Designing a minibinder against a clostridial methionyl aminopeptidase

The starting design is a 94-residue minibinder that rests its two helices against a mostly loop-built surface of a putative methionyl aminopeptidase from Clostridia. Every structure and outcome here is computed, so effects on binding are plausible predictions and not measurements.

Target sequence: MSVTIKTPGEIELMREAGRILALVHEELGKIIEPGISTYEIDKEGERLIRSFSCIPSFLNYNGYPASICVSVNEEVVHGIPSRKRILKEGDIVSLDAGVIYKGYHSDAARTYGVGKISKEAELLIENTKKSFLPV

Starting binder sequence: GSMSVSISGGVVTIRIIHKGKEYVYTFRIPDDVDLYIEVKTKAWDAFMDKLEEAVEGLSEEDQDEIYELYKKAYKKFYREYRARWEEAERRRRQ

Here is the predicted structure of the unmutated complex.
């Protein structure tokens, strides 16, 4: 009763949603720098998602006011982007984004160091990458 | 509004002027290079905490303008301080 068989076309749409999300994360990674606000990251993330004819999964879900969840130094999990929160050298930032492509969803998070970071933070990021590469 | 960041004798002074009000914060950069990132990040966070309290009664538009000045001040500090630190480190290696 609980197994759903997807058509080849549905599988391809699911894969395309994942490919688009990967591209969004790749471009967002390029703007991670000291002095950028989490507000600016969210606005660029929304622009990117919509440029792929996708809908941001998080925006307006239960009133959530942003497209990208930005978390800095474990200060706030799934933090709401803000003009008050700027990235500073030494920060660790995690971006969580989701896209809807033709009704198919994909979401993922990526973690970055901001400028020069401590050796401990470098190791944390590297260990997180290894946990993400089981295949 | 306007902002300035001055660095003299290891002392950083951050000044934001907005609609006739002045918001000033001062901190010292430690001589220990290994501590400078942590200390300056904590100082900028402390300044933001002070700003949030000082601007609580202002309109959202005024608050956003002040936060934009804070961001510009941090960018100026980061670019200026990094250049000076890199030059000083290069000289020490000679």
């Amino acid at each position: 009763m609980s197994v759903t068989i997807k058509t080849p076309g549905e599988i391809e749409l699911m894969r395309e949603a994942g490919r688009i999300l990967a591209l969004v994360h790749e471009e967002l990674g390029k703007i991670i720098e000291p002095g950028i606000s989490t507000y600016e990251i969210d606005k660029e993330g929304e622009r990117l998602i919509r440029s792929f004819s996708c809908i941001p999964s998080f925006l307006n879900y239960n009133g959530y006011p942003a497209s990208i969840c930005v978390s800095v130094n474990e200060e706030v999990v799934h933090g709401i982007p803000s003009r008050k929160r700027i990235l500073k050298e030494g920060d660790i930032v995690s971006l969580d984004a989701g896209v809807i492509y033709k009704g198919y969803h994909s979401d993922a998070a990526r973690t970055y160091g901001v400028g020069k970071i401590s050796k401990e933070a470098e190791l944390l990021i590297e260990n997180t990458k290894k946990s993400f590469l089981p295949v | 509004g306007s902002m300035s960041v001055s660095i003299s004798g290891g002392v950083v002074t951050i000044r934001i002027i907005h609609k006739g009000k002045e918001y000033v914060y001062t901190f010292r950069i430690p001589d220990d290079v290994d501590l400078y990132i942590e200390v300056k990040t904590k100082a900028w966070d402390a300044f933001m905490d002070k700003l949030e309290e000082a601007v609580e009664g202002l309109s959202e538009e005024d608050q956003d303008e002040i936060y934009e000045l804070y961001k510009k001040a941090y960018k100026k500090f980061y670019r200026e301080y990094r250049a000076r630190w890199e030059e000083a480190e290069r000289r020490r290696r000679q």

The binder's first helix runs along target K84, R85, K88 and E89. Its second lays Y67, Y70, Y74 and Y78 across target K84, I86, G35 and P34, while binder D64 and K71 form salt bridges with target R83 and E40. All changes are in the binder. Each design is compared with the template, the best design so far, which begins as the starting design.

1. What does L58→E do to a binder loop position that has no lasting contact with the target? Result: The design ranks about level, and the template stays. The glutamate makes no steady contact either, so the added charge probably has nothing to act on.

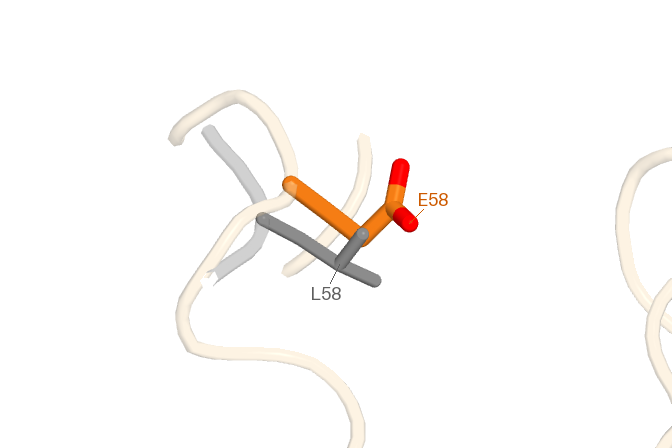
L58→E, with no target residue near enough to draw; close-ups show old side chains in gray, new ones in orange and target residues in blue. Here and below, any dashes link polar atoms that lie close in one sampled model; the text goes by what most predictions agree on, which may be fewer bonds.

2. What happens with K71→H, K75→M and W85→S in the second helix? K71 pairs with target E40 and lies against target I86, K75 rests on target G35, and W85 grazes target K116. Result: This design ranks far lower and is dropped. It has no reliably predicted binding arrangement. Removing two positive charges near an acidic residue may hurt, as may a rigid ring at 71, but the changes cannot be judged separately.

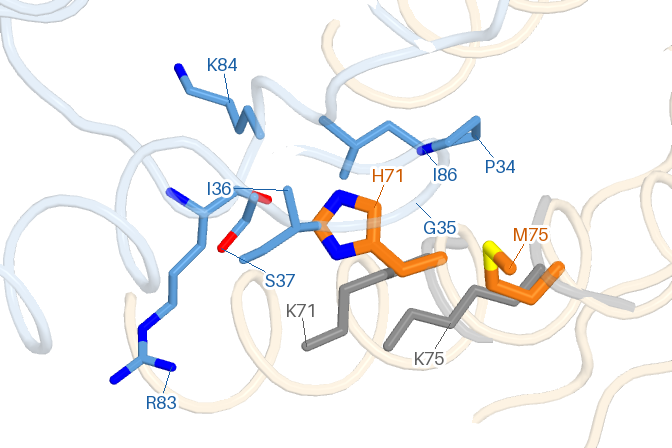
K71→H and K75→M, laid onto the earlier design's pose, near target G35, R83 and I86.

3. How does M48→D fare in the first helix, where methionine leans on target K84? Result: It ranks higher and becomes the template. The aspartate only brushes target K88. Binder Q63 gains a hydrogen bond to target K84 as binder E52 lets go of it, and binder Y74 leaves target I86. A polar side chain may suit these lysine-rich surroundings better than methionine, though the contacts give no clear explanation.

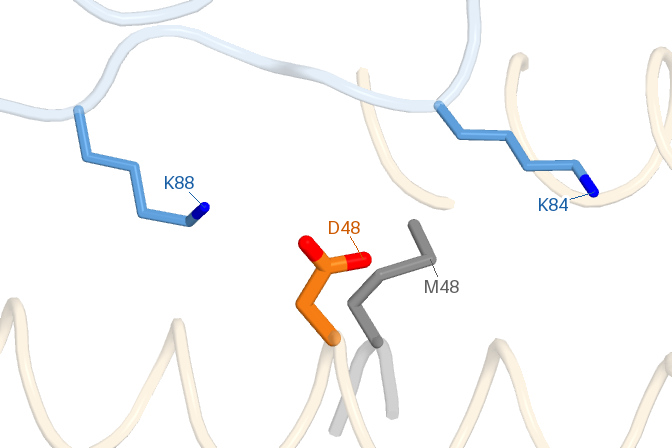
M48→D beside target K84 and K88.

4. What follows from I37→L, Y74→M and R82→K? I37 touches target K116, and R82 forms a salt bridge with target E89. Y74 covers target P34, G35 and K88 and hydrogen-bonds to the target backbone at E89. Result: The design ranks far lower, so the template is unchanged. L37 and K82 make no steady contact, M74 reaches only target I86 and K88, and binder E68 sits close to the like-charged target E40. Losing the broad ring over target P34 and G35 is a plausible cost, but that change is not tested alone.

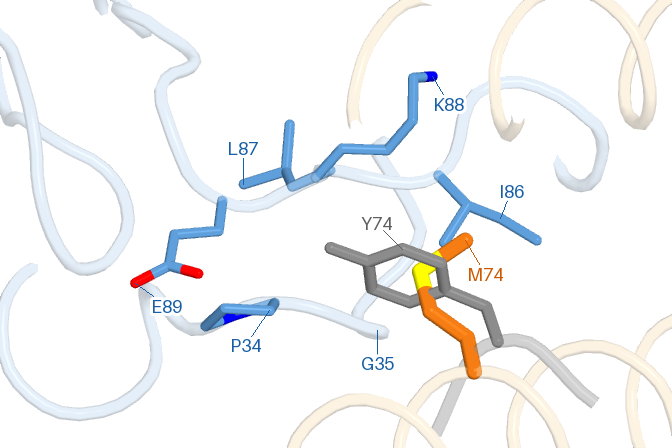
Y74→M among target P34, G35, I86, K88 and E89.

5. What about K40→Y, T41→N and K71→S? In the template, K40 pairs with target E89, T41 skims target E89 and D91, and K71 contacts target I86 and bridges to target E40. Result: Together they rank higher, and all three carry forward. Y40 has no steady contact, but N41 lies against target K88 and hydrogen-bonds to the backbone of target E89, while S71 bonds to the backbone of target G35. Binder K75 takes over the bridge to target E40, and binder Y74 regains target I86. Short polar side chains may let the helices meet exposed loop backbone, though no single change can claim the gain.

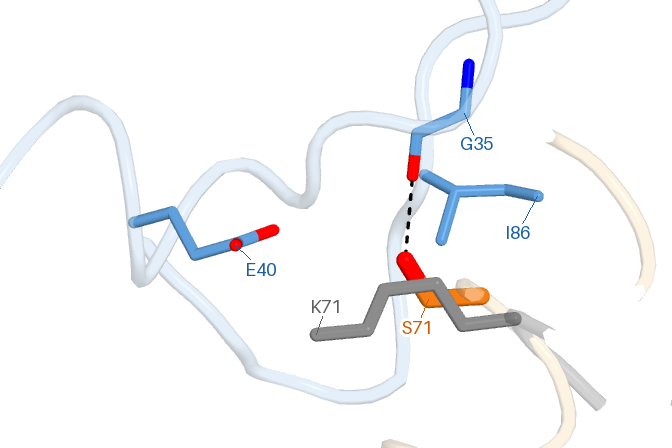
K71→S beside target G35, E40 and I86.

6. How does the second helix respond to R82→V, where arginine forms a salt bridge with target E89? Result: The ranking hardly moves, and R82 stays. Valine barely reaches target E89, which gains a hydrogen bond from binder Y40 and an unfavorable neighbor in binder E86. The bridge seems dispensable, perhaps because the glutamate has other partners.

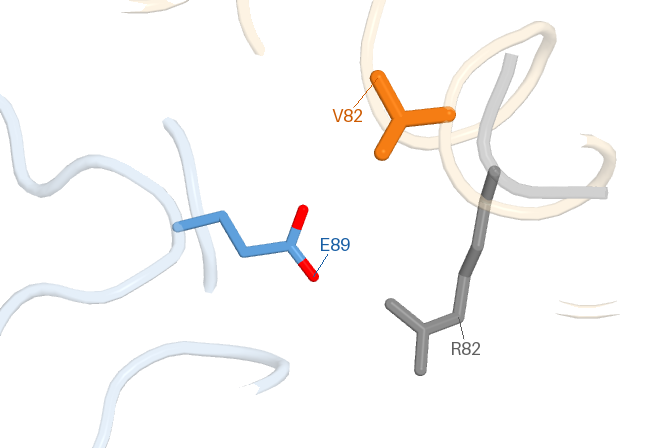
R82→V beside target E89.

7. What does N41→Y do, given that asparagine contacts target K88 and the backbone of target E89? Result: It ranks far lower and is set aside. Tyrosine still touches target K88 and now bonds to target D91, but the backbone bond is gone and binder I37 loses target E89. The ring is probably too bulky for a close fit against this loop.

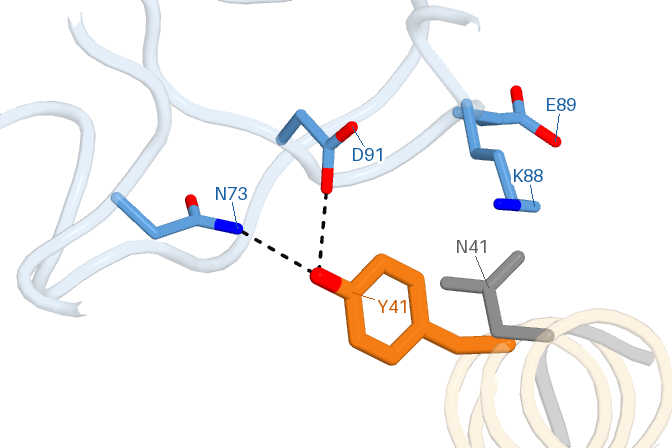
N41→Y near target N73, K88, E89 and D91.

8. What comes of E89→S at the binder's own E89, a second-helix residue paired with target K116? Result: There is no real change in rank, and the template holds. Serine makes no lasting contact. Binder K75 picks up target I36, while binder N41 slips off target K88. This outlying salt bridge appears to add little, as is common for solvent-exposed charge pairs.

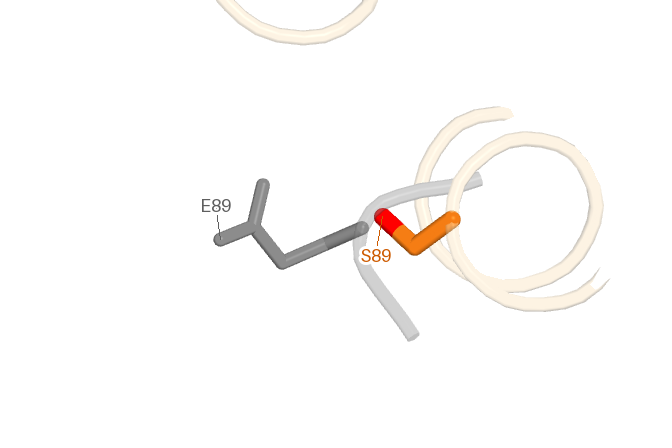
Binder E89→S, with the old binder laid onto the new pose and no target residue near enough to draw.

9. How do I37→V, N41→F and Y78→I fare? All three old residues touch target E89, with N41 bonding to its backbone and Y78 also hydrogen-bonding to it. N41 meets target K88 as well, and Y78 meets target P34. Result: The design ranks far lower, has no dependable placement on the target, and is discarded. A ring at 41 is again suspect, as in design 7, but the other two changes may contribute.

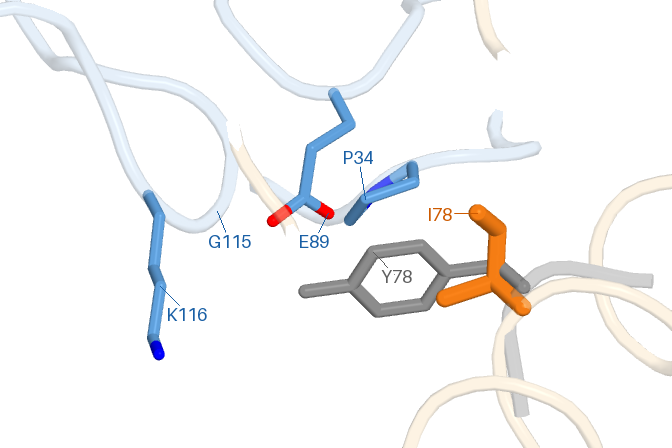
Y78→I near target P34, E89, G115 and K116.

10. What is the effect of S71→H with K75→Y? S71 bonds to the backbone of target G35, while K75 rests on that glycine and pairs with target E40. Result: The pair ranks far lower and is not kept. How it would sit on the target is uncertain. As in design 2, rigid bulk at 71 and lost charge at 75 arrive together, and either could be responsible.

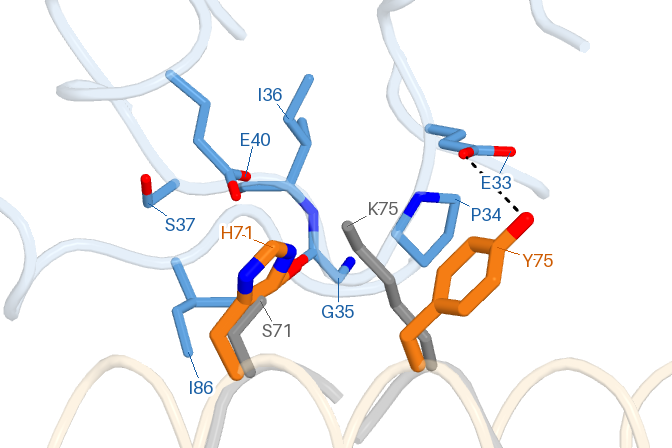
S71→H and K75→Y near target E33, G35, E40 and I86.

11. What happens with D64→N, Y67→W and R82→H? D64 forms a salt bridge with target R83, Y67 lies against target K84, and R82 pairs with target E89. Result: This ranks lower, leaving the template in place. N64 touches target R83 without the charge pairing, W67 spans target R83 and K84, and H82 hydrogen-bonds to target E89. Binder E52 replaces binder Q63 as a partner of target K84. Since design 6 tolerates losing R82, the neutralized 64 or the larger 67 is the likelier cause.

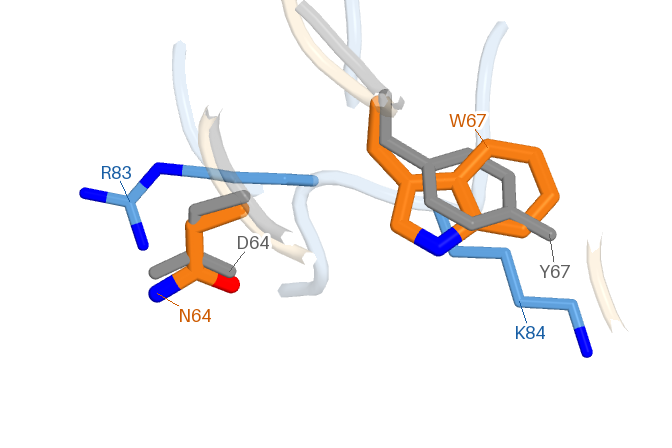
Y67→W and D64→N beside target R83 and K84.

12. What does S71→Y do alone, at the serine bonded to the backbone of target G35? Result: It ranks far lower, and serine stays. No trustworthy complex is predicted. Flexible lysine and small serine are both accommodated here, whereas every design with a ring at 71 fares poorly, which suggests there is little room for rigid bulk.

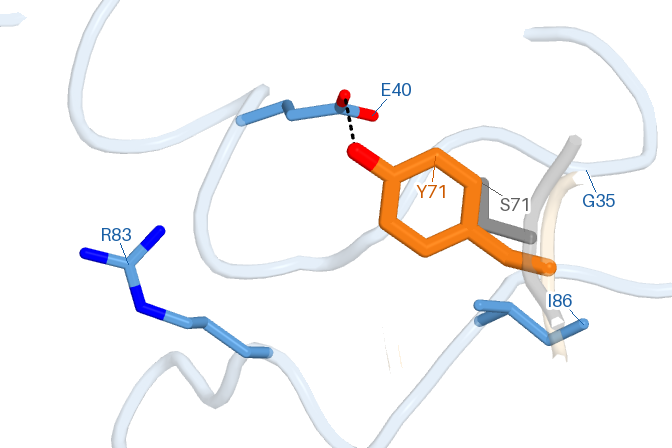
S71→Y among target G35, E40, R83 and I86.

13. How do S8→E and D48→K fare? S8, in the binder's first strand, has no steady target contact, and D48 now only grazes target K84. Result: The design ranks higher and is the new template. E8 makes no lasting contact, while K48 hydrogen-bonds to the backbone of target K84. Binder Y67 gains target R83, and binder K75 gains target E33. Binder Q63 loses its bond to target K84, and binder Y74 leaves target K88 and the E89 backbone. Lysine's reach to the backbone may matter more than the nearby positive charges, although a contribution from E8 cannot be excluded.

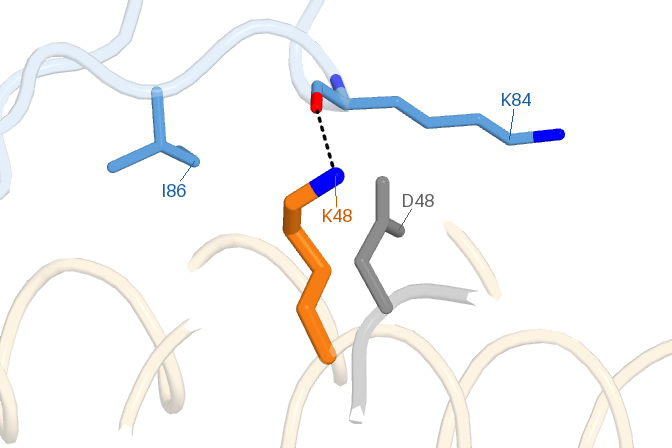
D48→K beside target K84 and I86.

14. What do I37→T and E80→A bring? I37 lies against target E89 and K116, while E80 in the second helix has no steady target contact. Result: The design ranks about the same and is not adopted. T37 touches and hydrogen-bonds to target E89 but leaves target K116, and A80 stays out of contact. Binder K48 settles against target K84 and I86, and binder W85 against target K116. The gains and losses seem to balance.

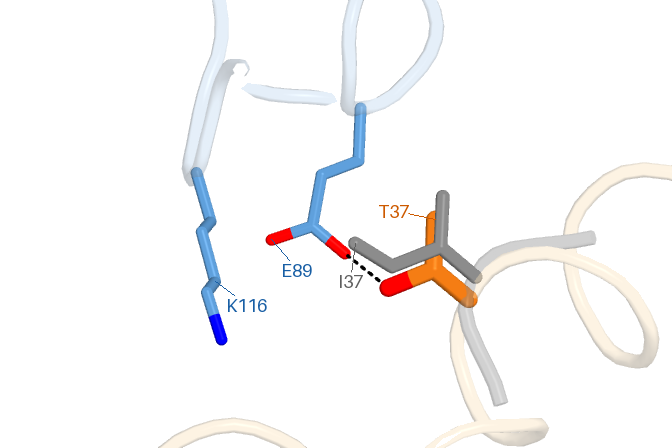
I37→T, made with E80→A, near target E89 and K116.

15. What if I37→T comes with W85→Y and R91→K? I37 again starts against target E89 and K116, and neither second-helix residue has a lasting target contact. Result: Again the rank is essentially unchanged, and the template remains. T37, Y40 and Y78 of the binder all hydrogen-bond to target E89, Y85 bonds to target K116, and K91 stays free. Binder Y74 loses target P34. Extra bonds to exposed charged residues may do little more than replace bonds to water.

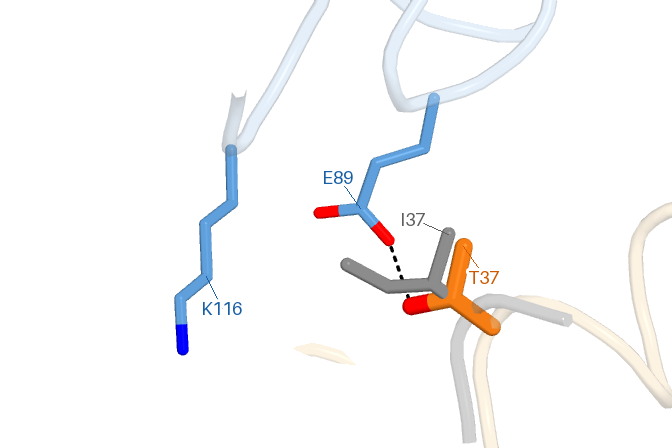
I37→T, made with W85→Y and R91→K, near target E89 and K116.

16. What results from I29→L, I66→V and K75→R? Loop residue I29 and helix residue I66 have no steady target contact, while K75 touches target E33 and G35 and pairs with target E40. Result: The design ranks level with the template, which is retained. L29 and V66 remain out of contact. R75 bridges to both target E33 and E40 and rests on target G35 and I36. Binder Y40 gains target E89 and binder Y78 gains target E33, while binder N41 loses target K88. Either positive side chain appears to suit this acidic patch.

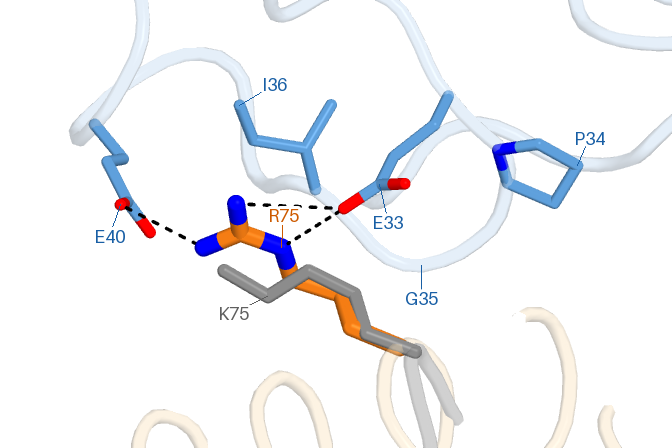
K75→R among target E33, P34, G35, I36 and E40.

The best overall is design 13, which carries S8→E, K40→Y, T41→N, M48→K and K71→S. It ranks far higher than the starting design, and its interface is predicted with confidence.

Final binder sequence: GSMSVSIEGGVVTIRIIHKGKEYVYTFRIPDDVDLYIEVYNKAWDAFKDKLEEAVEGLSEEDQDEIYELYSKAYKKFYREYRARWEEAERRRRQ

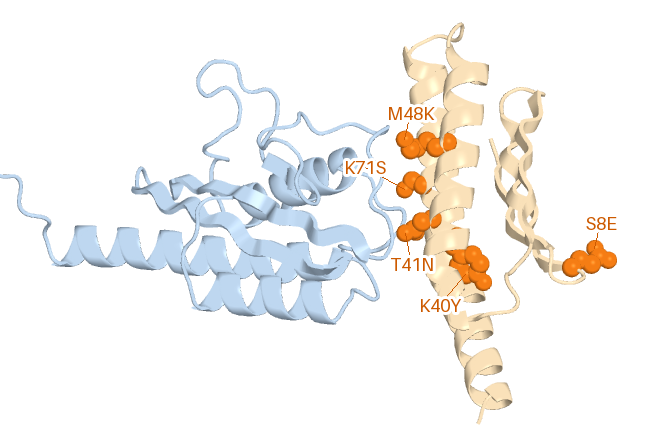
The final complex, with the target in pale blue, the binder in pale orange and side chains that differ from the start as orange spheres.

For this target, the predictions favor polar side chains that reach loop backbone: binder N41 to target E89, S71 to target G35, and K48 to target K84. Beside these, binder tyrosines 67, 70, 74 and 78 cover target R83, K84, I86, G35 and P34, although their individual importance is untested.

The favored design also matches charges, with binder D45 facing target K88, binder D64 and E68 facing target R83, and binder K75 and R79 facing the acidic patch of target E40 and E33. Arginine appears to serve equally at 75. Binder position 37 accepts isoleucine or threonine, and the salt bridges from binder 82 and 89 look optional. Above all, the predictions argue against rings at binder 41 and 71 and, less certainly, against giving up the positive charge at 75, the negative charge at 64 or the tyrosines.